# Mutating a nanobody against a Bacillales DUF1433 protein

The starting design is a 124-residue nanobody that sits across the strands and an adjoining loop of its target, a DUF1433 domain-containing protein from Bacillales. All structures and outcomes here are computed rather than measured, so each verdict on binding is a prediction from a modelled interface.

Target sequence: MLRRILLLVLAALILQGCNDMSKEEKEEIVEKSTESAVQYFKEQKGWNVVINEHEFTDRTDGTEIFLFGYEKGNKDNKVHAMVNFAEGKYEVSLIGFDEDK

Starting design: QVQLVESGGGLVQAGGSLRLSCAASGFTFSLKFMAWFRRAPGKEREFVAAIRWRNGFAFYTDSVKGRFTISRDHAKNTVSLQMNSLRPEDTAVYYCAASTGVPGPNKADQWDYWGQGTRVTVSA

Numbering runs sequentially along each chain, without an antibody numbering scheme.

In CDR1 and CDR2, binder K32, R52 and R54 form salt bridges with the acidic patch of target E53 and E55. Binder F33, F57 and F59 cover a surface that includes target F66, F68 and H80. In CDR3, V102 pairs its backbone with that of target D58, while binder S99, Q110 and D112 gather around target R59.

Every mutation is in the binder, and each mutant is made from and compared with the parent, the best design so far.

## R to S at position 54

R54, in CDR2, forms a salt bridge with target E53. In which direction does serine shift predicted affinity?

Result: Neither; affinity is likely unchanged, and the parent stays. S54 has no steady target contact, and binder Q110 loses its backbone hydrogen bond to target R59. The salt bridge appears dispensable, perhaps because binder R52 also engages target E53.

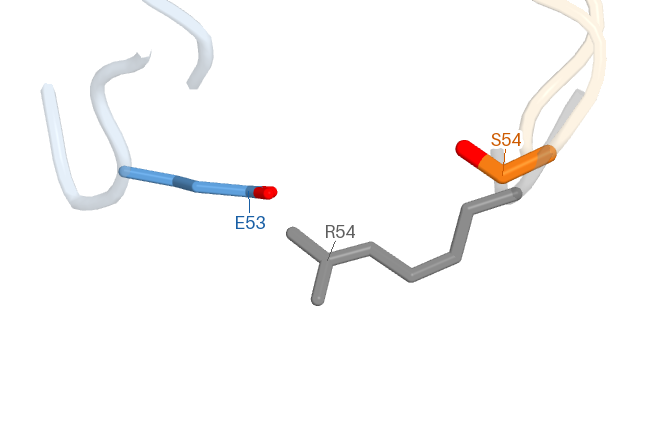
R to S at position 54 beside target E53, with the old side chain gray, the new one orange and the target blue. In every panel, a dashed line is a polar contact in that particular model; the text goes by what most predictions agree on, which may be fewer bonds.

## R to S at position 52 and F to R at position 59

In CDR2, R52 forms salt bridges with target E53 and E55 and rests on F68, while binder F59 lies against target F66 and H80. Is predicted binding better after both mutations, or not?

Result: Not better. It is predicted to be worse, and the parent stays. The mutant cannot be placed reliably on the target. Losing either the charge pairing or the aromatic packing could be responsible.

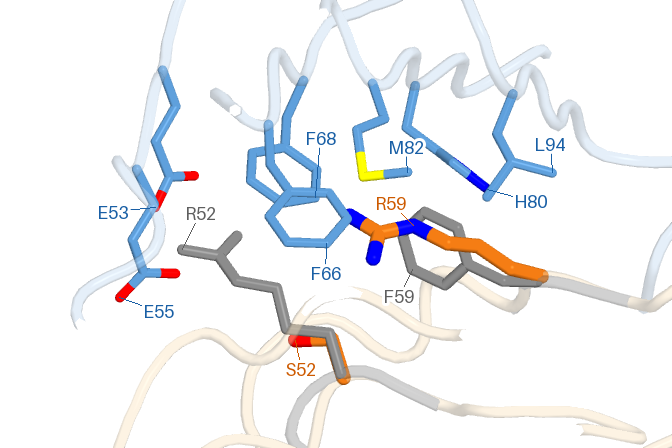
R to S at position 52 and F to R at position 59, laid onto the parent's pose near target E53, E55, F66, F68 and H80.

## F to Y at position 33 and V to Q at position 102

F33, in CDR1, touches target F66. V102, in CDR3, lies along target E55 through D58 and against F66, with backbone hydrogen bonds to D58. Do these mutations strengthen the modelled hold on the target?

Result: No, predicted binding gets weaker, and neither is kept. No dependable pose emerges. Both mutations put polar groups near target F66, which may be costly, but their effects cannot be separated.

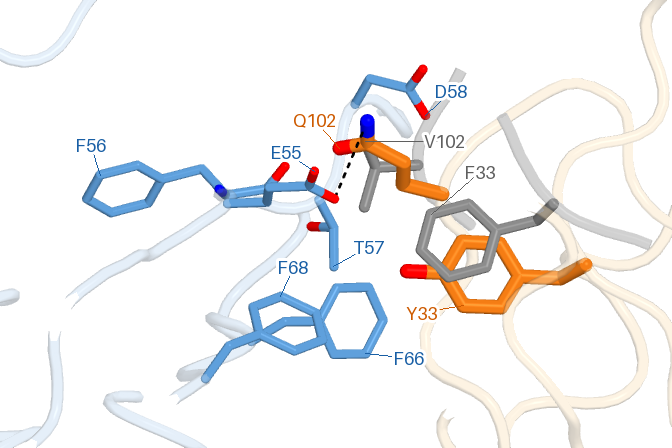
F to Y at position 33 and V to Q at position 102, with target E55 through D58, F66 and F68.

## Q to E at position 110

Q110, in CDR3, leans on target R59, makes a backbone hydrogen bond to it and hydrogen-bonds to target D61. True or false: would the glutamate mutant be expected to outperform the parent?

Result: False, the two roughly tie in predicted binding, and the parent stays. E110 still touches target R59, but the hydrogen bonds are gone and no salt bridge forms. Attraction to target R59 may be offset by repulsion from D61.

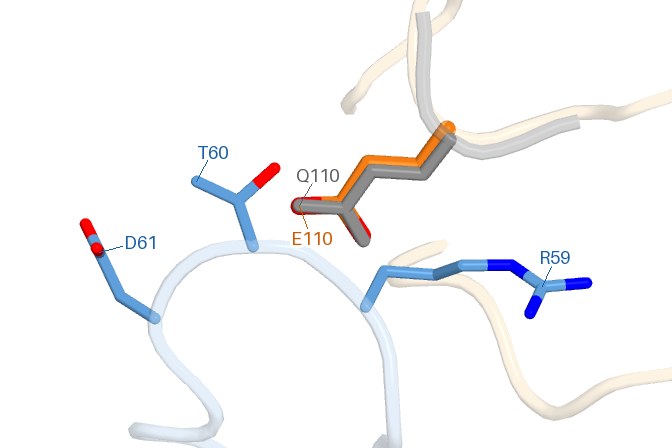
Q to E at position 110, with target R59, T60 and D61.

## F to A at position 57

F57, in CDR2, packs against target F68 and K78. If alanine goes in, is the modelled complex more or less stable?

Result: Far more stable, by prediction, and this mutant becomes the parent. A57 keeps contact with target F68 and meets H80 instead of K78. The ring may be too bulky here, with a methyl group letting CDR2 settle more comfortably on the strands.

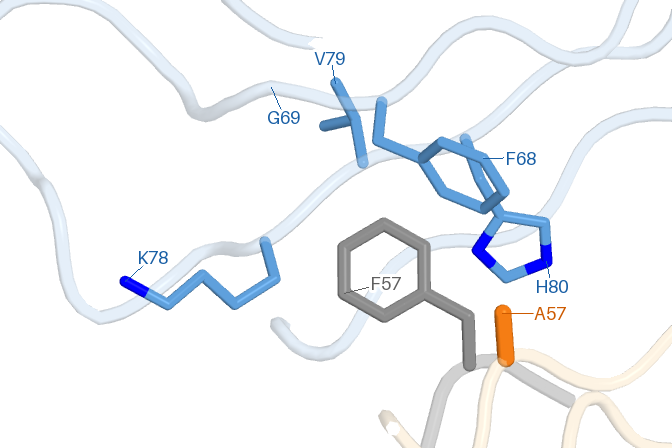
F to A at position 57, with target F68, K78 and H80.

## G to P at position 104

G104, in CDR3, only grazes target T57 and E64. Can you say whether proline raises predicted binding?

Result: It does raise predicted binding, and the mutation joins A57 in the parent. P104 packs against both target residues. Proline probably helps by filling space and restricting the backbone, so that the loop gives up less freedom on binding.

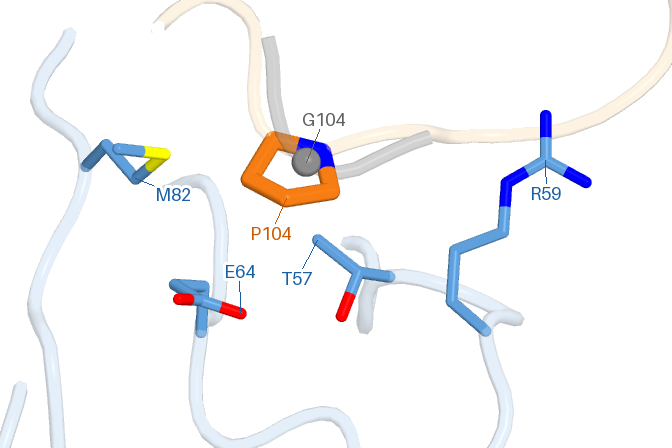
G to P at position 104, with target T57, R59, E64 and M82.

## R to K at position 54

Binder R54 still pairs with target E53. Which way does lysine move predicted affinity?

Result: Neither way; affinity is likely about the same, and R54 stays. K54 preserves the salt bridge. Since serine also ties without it, this contact seems to contribute little.

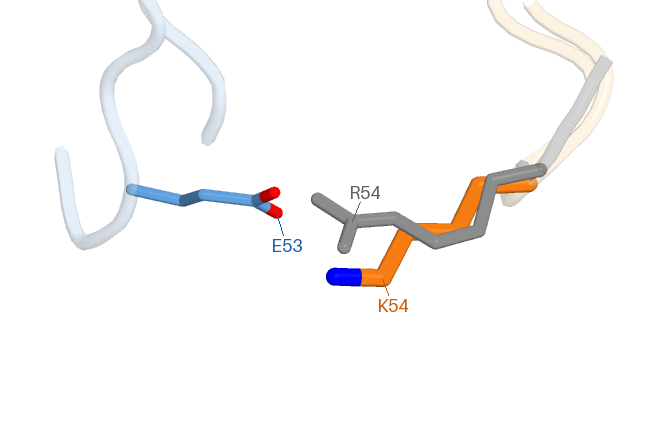
R to K at position 54, with target E53.

## G to E at position 101

G101, in CDR3, makes only light contact with target D58. Is predicted binding better with glutamate, or not?

Result: No, it is predicted to be far worse, and glycine stays. E101 packs against target D58 and gains a salt bridge with R59, so the added contacts do not explain the drop. The loop may need glycine's backbone freedom, or an acid may sit poorly beside target D58.

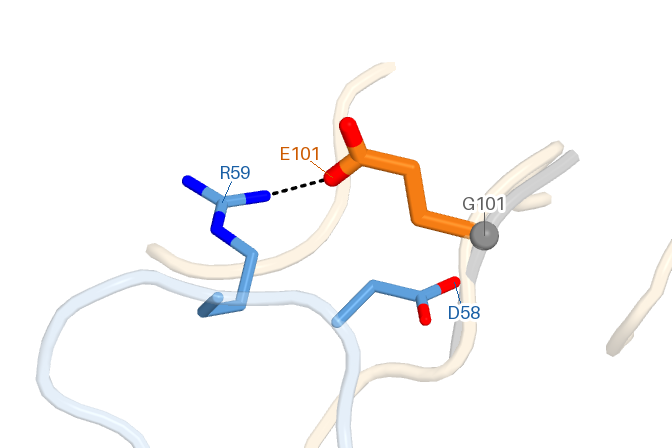
G to E at position 101, with target D58 and R59.

## F to S at position 59

In this parent, F59 rests on target F66, H80 and L94. Does serine strengthen the predicted grip?

Result: No, predicted binding gets far weaker, and F59 stays. The mutant has no reliable placement. A small polar side chain probably cannot cover this largely hydrophobic patch.

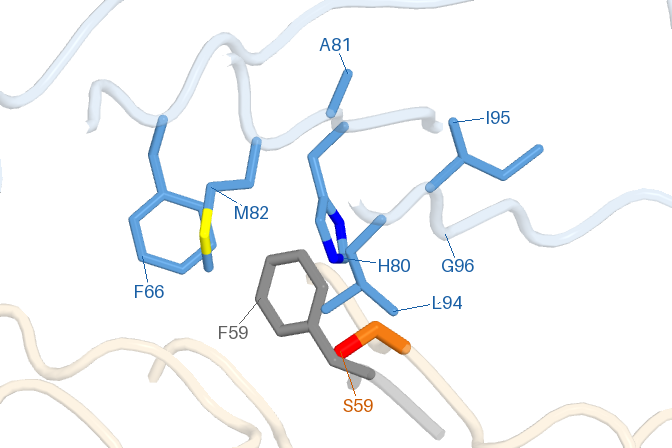
F to S at position 59, with target F66, H80, M82 and L94.

## G to D at position 101 and P to V at position 103

In CDR3, G101 brushes target D58, and P103 lightly touches target T57, D58, R59 and F66. True or false: is this double mutant expected to bind better than the parent?

Result: False, it is predicted to underperform by a wide margin and is dropped. Both new residues contact target R59, and D101 forms a salt bridge with it. Binder V102 trades its backbone hydrogen bonds with target D58 for bonding to T57. Binder P104 and K107 now touch target T60, and K107 loses its salt bridge with target E64.

The loop seems to slip out of its favored alignment. The loss echoes glutamate at position 101, although the valine may contribute too.

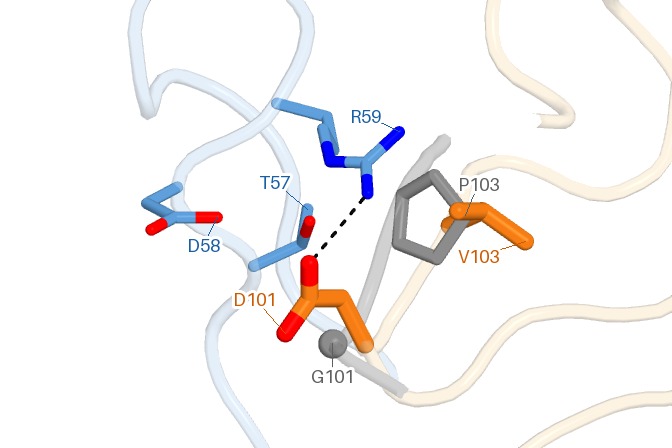
G to D at position 101 and P to V at position 103, with target T57, D58 and R59.

## F to L at position 59

The ring of binder F59 sits on target F66, H80 and L94. With leucine in its place, is the modelled complex more or less stable?

Result: Far less stable in the prediction, so F59 stays. L59 keeps those neighbors and adds target A81 and I95, but binder P104 and K107 lose their interactions with target E64. Hydrophobicity alone seems insufficient; the flat ring may seat the binder in a way that also suits CDR3.

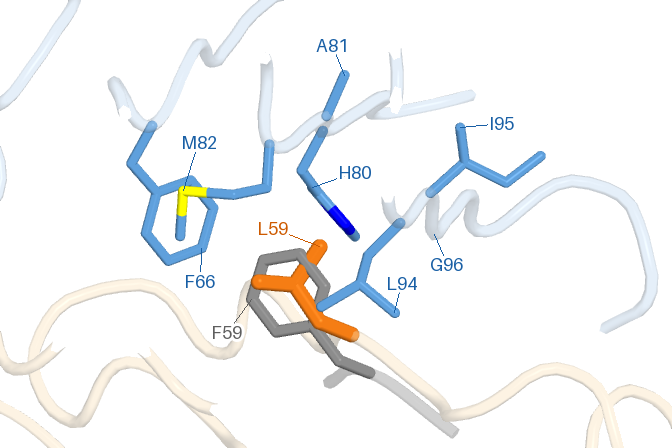
F to L at position 59, with target F66, H80, A81, L94 and I95.

## F to Q at position 59

Binder F59 presents an aromatic ring to target F66, H80 and L94. Would you say that glutamine raises predicted binding?

Result: It doesn't; predicted binding falls sharply, and the parent stays. No trustworthy pose is found. Glutamine reaches farther than serine, but its polar amide is probably a poor substitute for the ring.

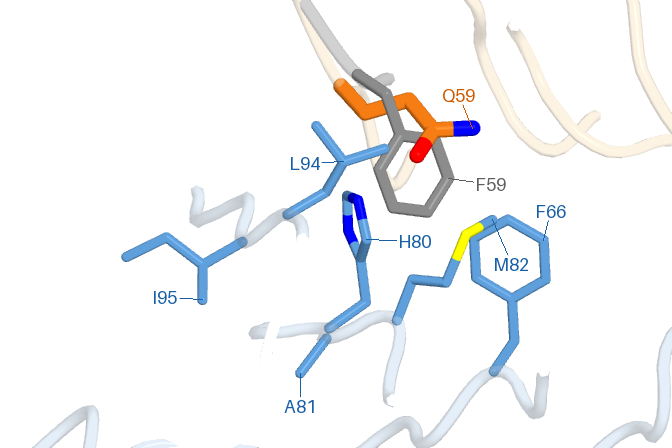
F to Q at position 59, with target F66, H80, M82 and L94.

## R to N at position 52

Binder R52 pairs with target E53 and E55 and lies against F68. In which direction does asparagine shift predicted affinity?

Result: Downward; affinity likely drops a long way, and R52 stays. N52 makes only a hydrogen bond to target E55. The acidic patch appears to need arginine's charge and reach, consistent with the earlier double mutant carrying serine here.

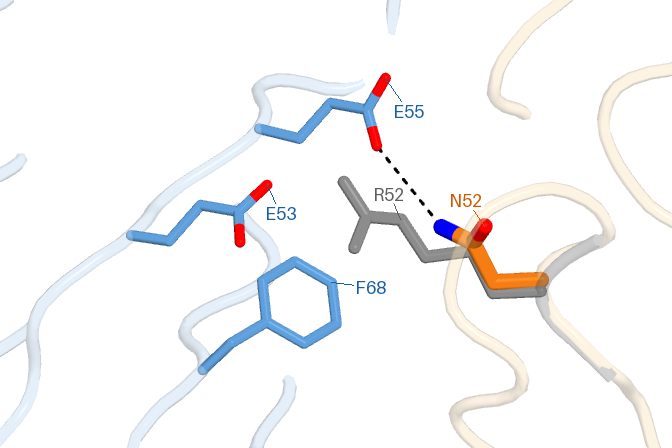
R to N at position 52, with target E53, E55 and F68.

## P to V at position 105 and Q to E at position 110

In CDR3, P105 contacts target F66, M82 and L94, while binder Q110 rests on target R59 and makes a backbone hydrogen bond to it. Is predicted binding better after both mutations, or not?

Result: Yes, it is predicted to be better, and both enter the parent. V105 touches only target F66, while E110 keeps its contacts with target R59 and adds a salt bridge. Binder F59 gains contact with target I95, and binder N106 with target L94.

Glutamate alone ties in the starting design, and valine is never tested alone, so neither earns sole credit. Replacing proline may let the loop adjust so that the charges can pair.

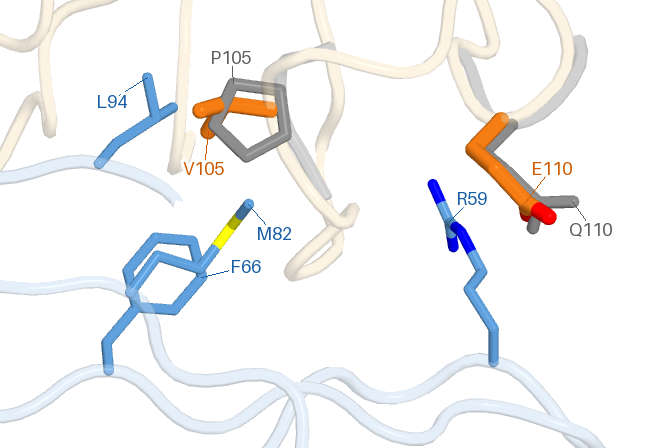
P to V at position 105 and Q to E at position 110, with target R59, F66, M82 and L94.

## P to L at position 104

Binder P104 sits against target T57 and E64. Does leucine strengthen the modelled hold?

Result: No, predicted binding gets much weaker, and proline stays. L104 touches target E64 and M82, and binder V102 gains packing with target F56 and D58. However, binder framework residue F47 leaves target L94, and binder F59 leaves target A81 and I95. With glycine also inferior, proline's compact, constrained shape seems to be what matters.

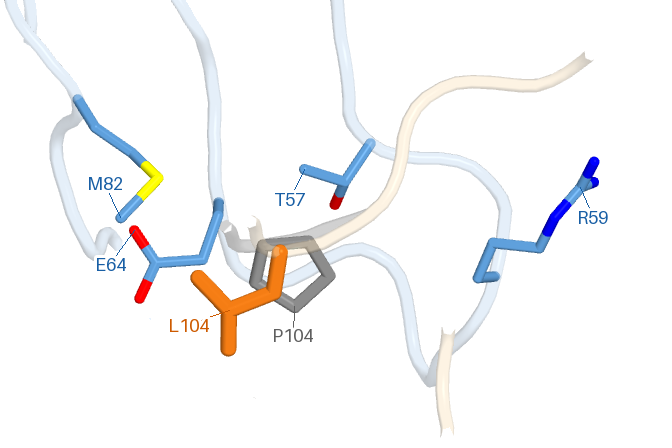
P to L at position 104, with target T57, R59, E64 and M82.

## A to F at position 57

Binder A57 touches target F68 and H80. True or false: would restoring phenylalanine beat the parent in predicted binding?

Result: False, it is predicted to underperform, and alanine stays. F57 adds contact with target K78, but binder K32 loses its salt bridge with target E55. The preference for alanine holds in both backgrounds, suggesting that bulk here disturbs the wider fit.

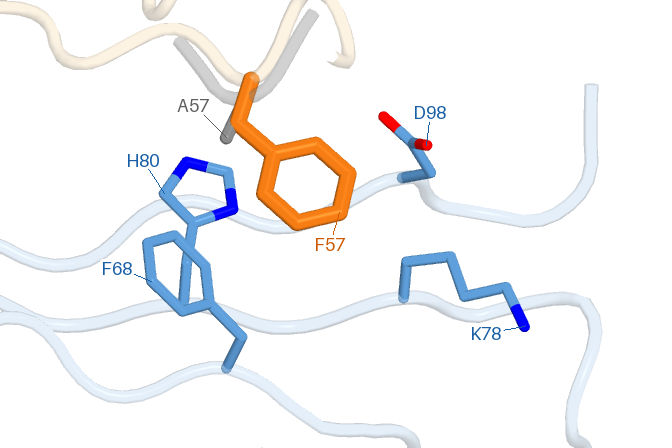
A to F at position 57, with target F68, K78 and H80.

## F to D at position 59

Binder F59 now covers target F66, H80, A81, L94 and I95. If aspartate replaces it, is the modelled complex more or less stable?

Result: Much less stable, as computed, and the parent stays. The mutant's position on the target is uncertain. Burying a charge on this patch is probably costly, on top of losing the ring.

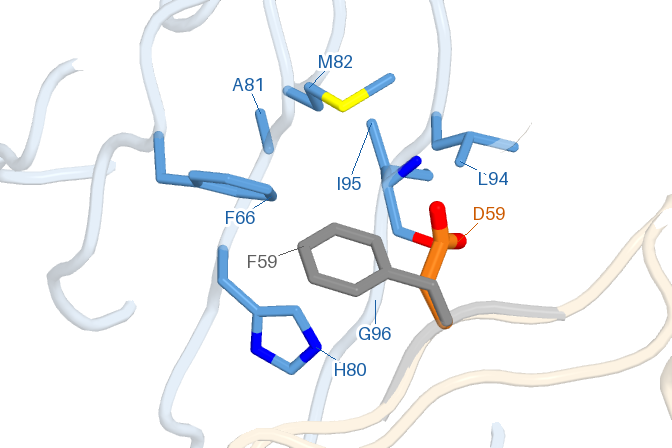
F to D at position 59, laid onto the parent's pose near target F66, H80, A81, L94 and I95.

## V to N at position 102

Binder V102 packs against target E55, T57 and F66 and makes backbone hydrogen bonds with D58. Can you say whether asparagine raises predicted binding?

Result: It doesn't; it lowers predicted binding, and valine stays. N102 keeps the backbone bonds and both touches and hydrogen-bonds to target E55, but loses T57 and F66. Nonpolar packing appears to be worth more than the new bond, which also fits the double mutant with glutamine here.

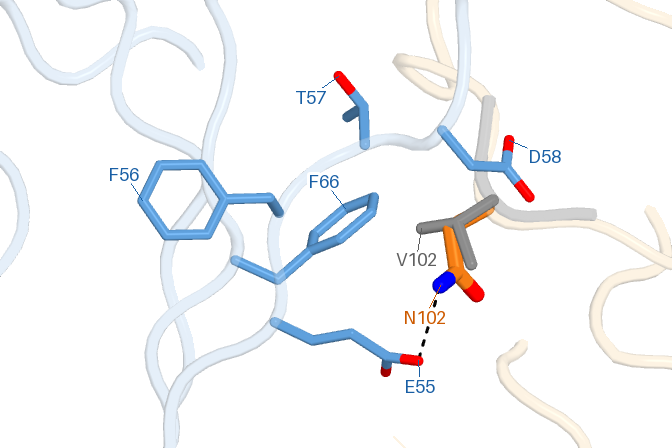
V to N at position 102, with target E55 through D58 and F66.

## The final design and what the target wants

The best design carries F to A at position 57, G to P at position 104, P to V at position 105 and Q to E at position 110. It is predicted to bind far better than the start, and its interface is modelled with confidence.

Final design: QVQLVESGGGLVQAGGSLRLSCAASGFTFSLKFMAWFRRAPGKEREFVAAIRWRNGAAFYTDSVKGRFTISRDHAKNTVSLQMNSLRPEDTAVYYCAASTGVPPVNKADEWDYWGQGTRVTVSA

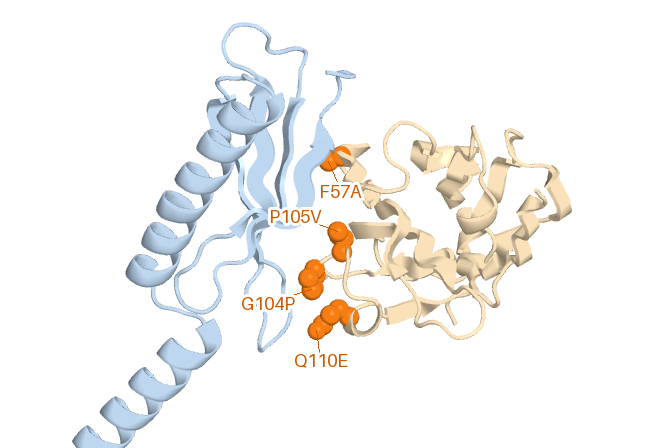
The whole final complex, with the target pale blue, the binder pale orange and the side chains that differ from the start as orange spheres.

On the target's strands, the predictions favor phenylalanine at binder position 59 to cover target F66, H80 and L94, and arginine at position 52 to reach target E53 and E55. A small alanine suits position 57, while position 54 tolerates serine or lysine.

In CDR3, they favor glycine at position 101, a nonpolar valine at 102 with its backbone paired to target D58, and proline at 104. Valine at 105 and glutamate at 110 are favored together, with the acid meeting target R59.

The predictions argue against polar, charged or even leucine replacements at binder position 59, a short neutral residue at 52, a bulky ring at 57, acids at 101, amides at 102 and leucine at 104. An added contact or salt bridge is no guarantee of better predicted binding, especially when the rest of the interface shifts to accommodate it.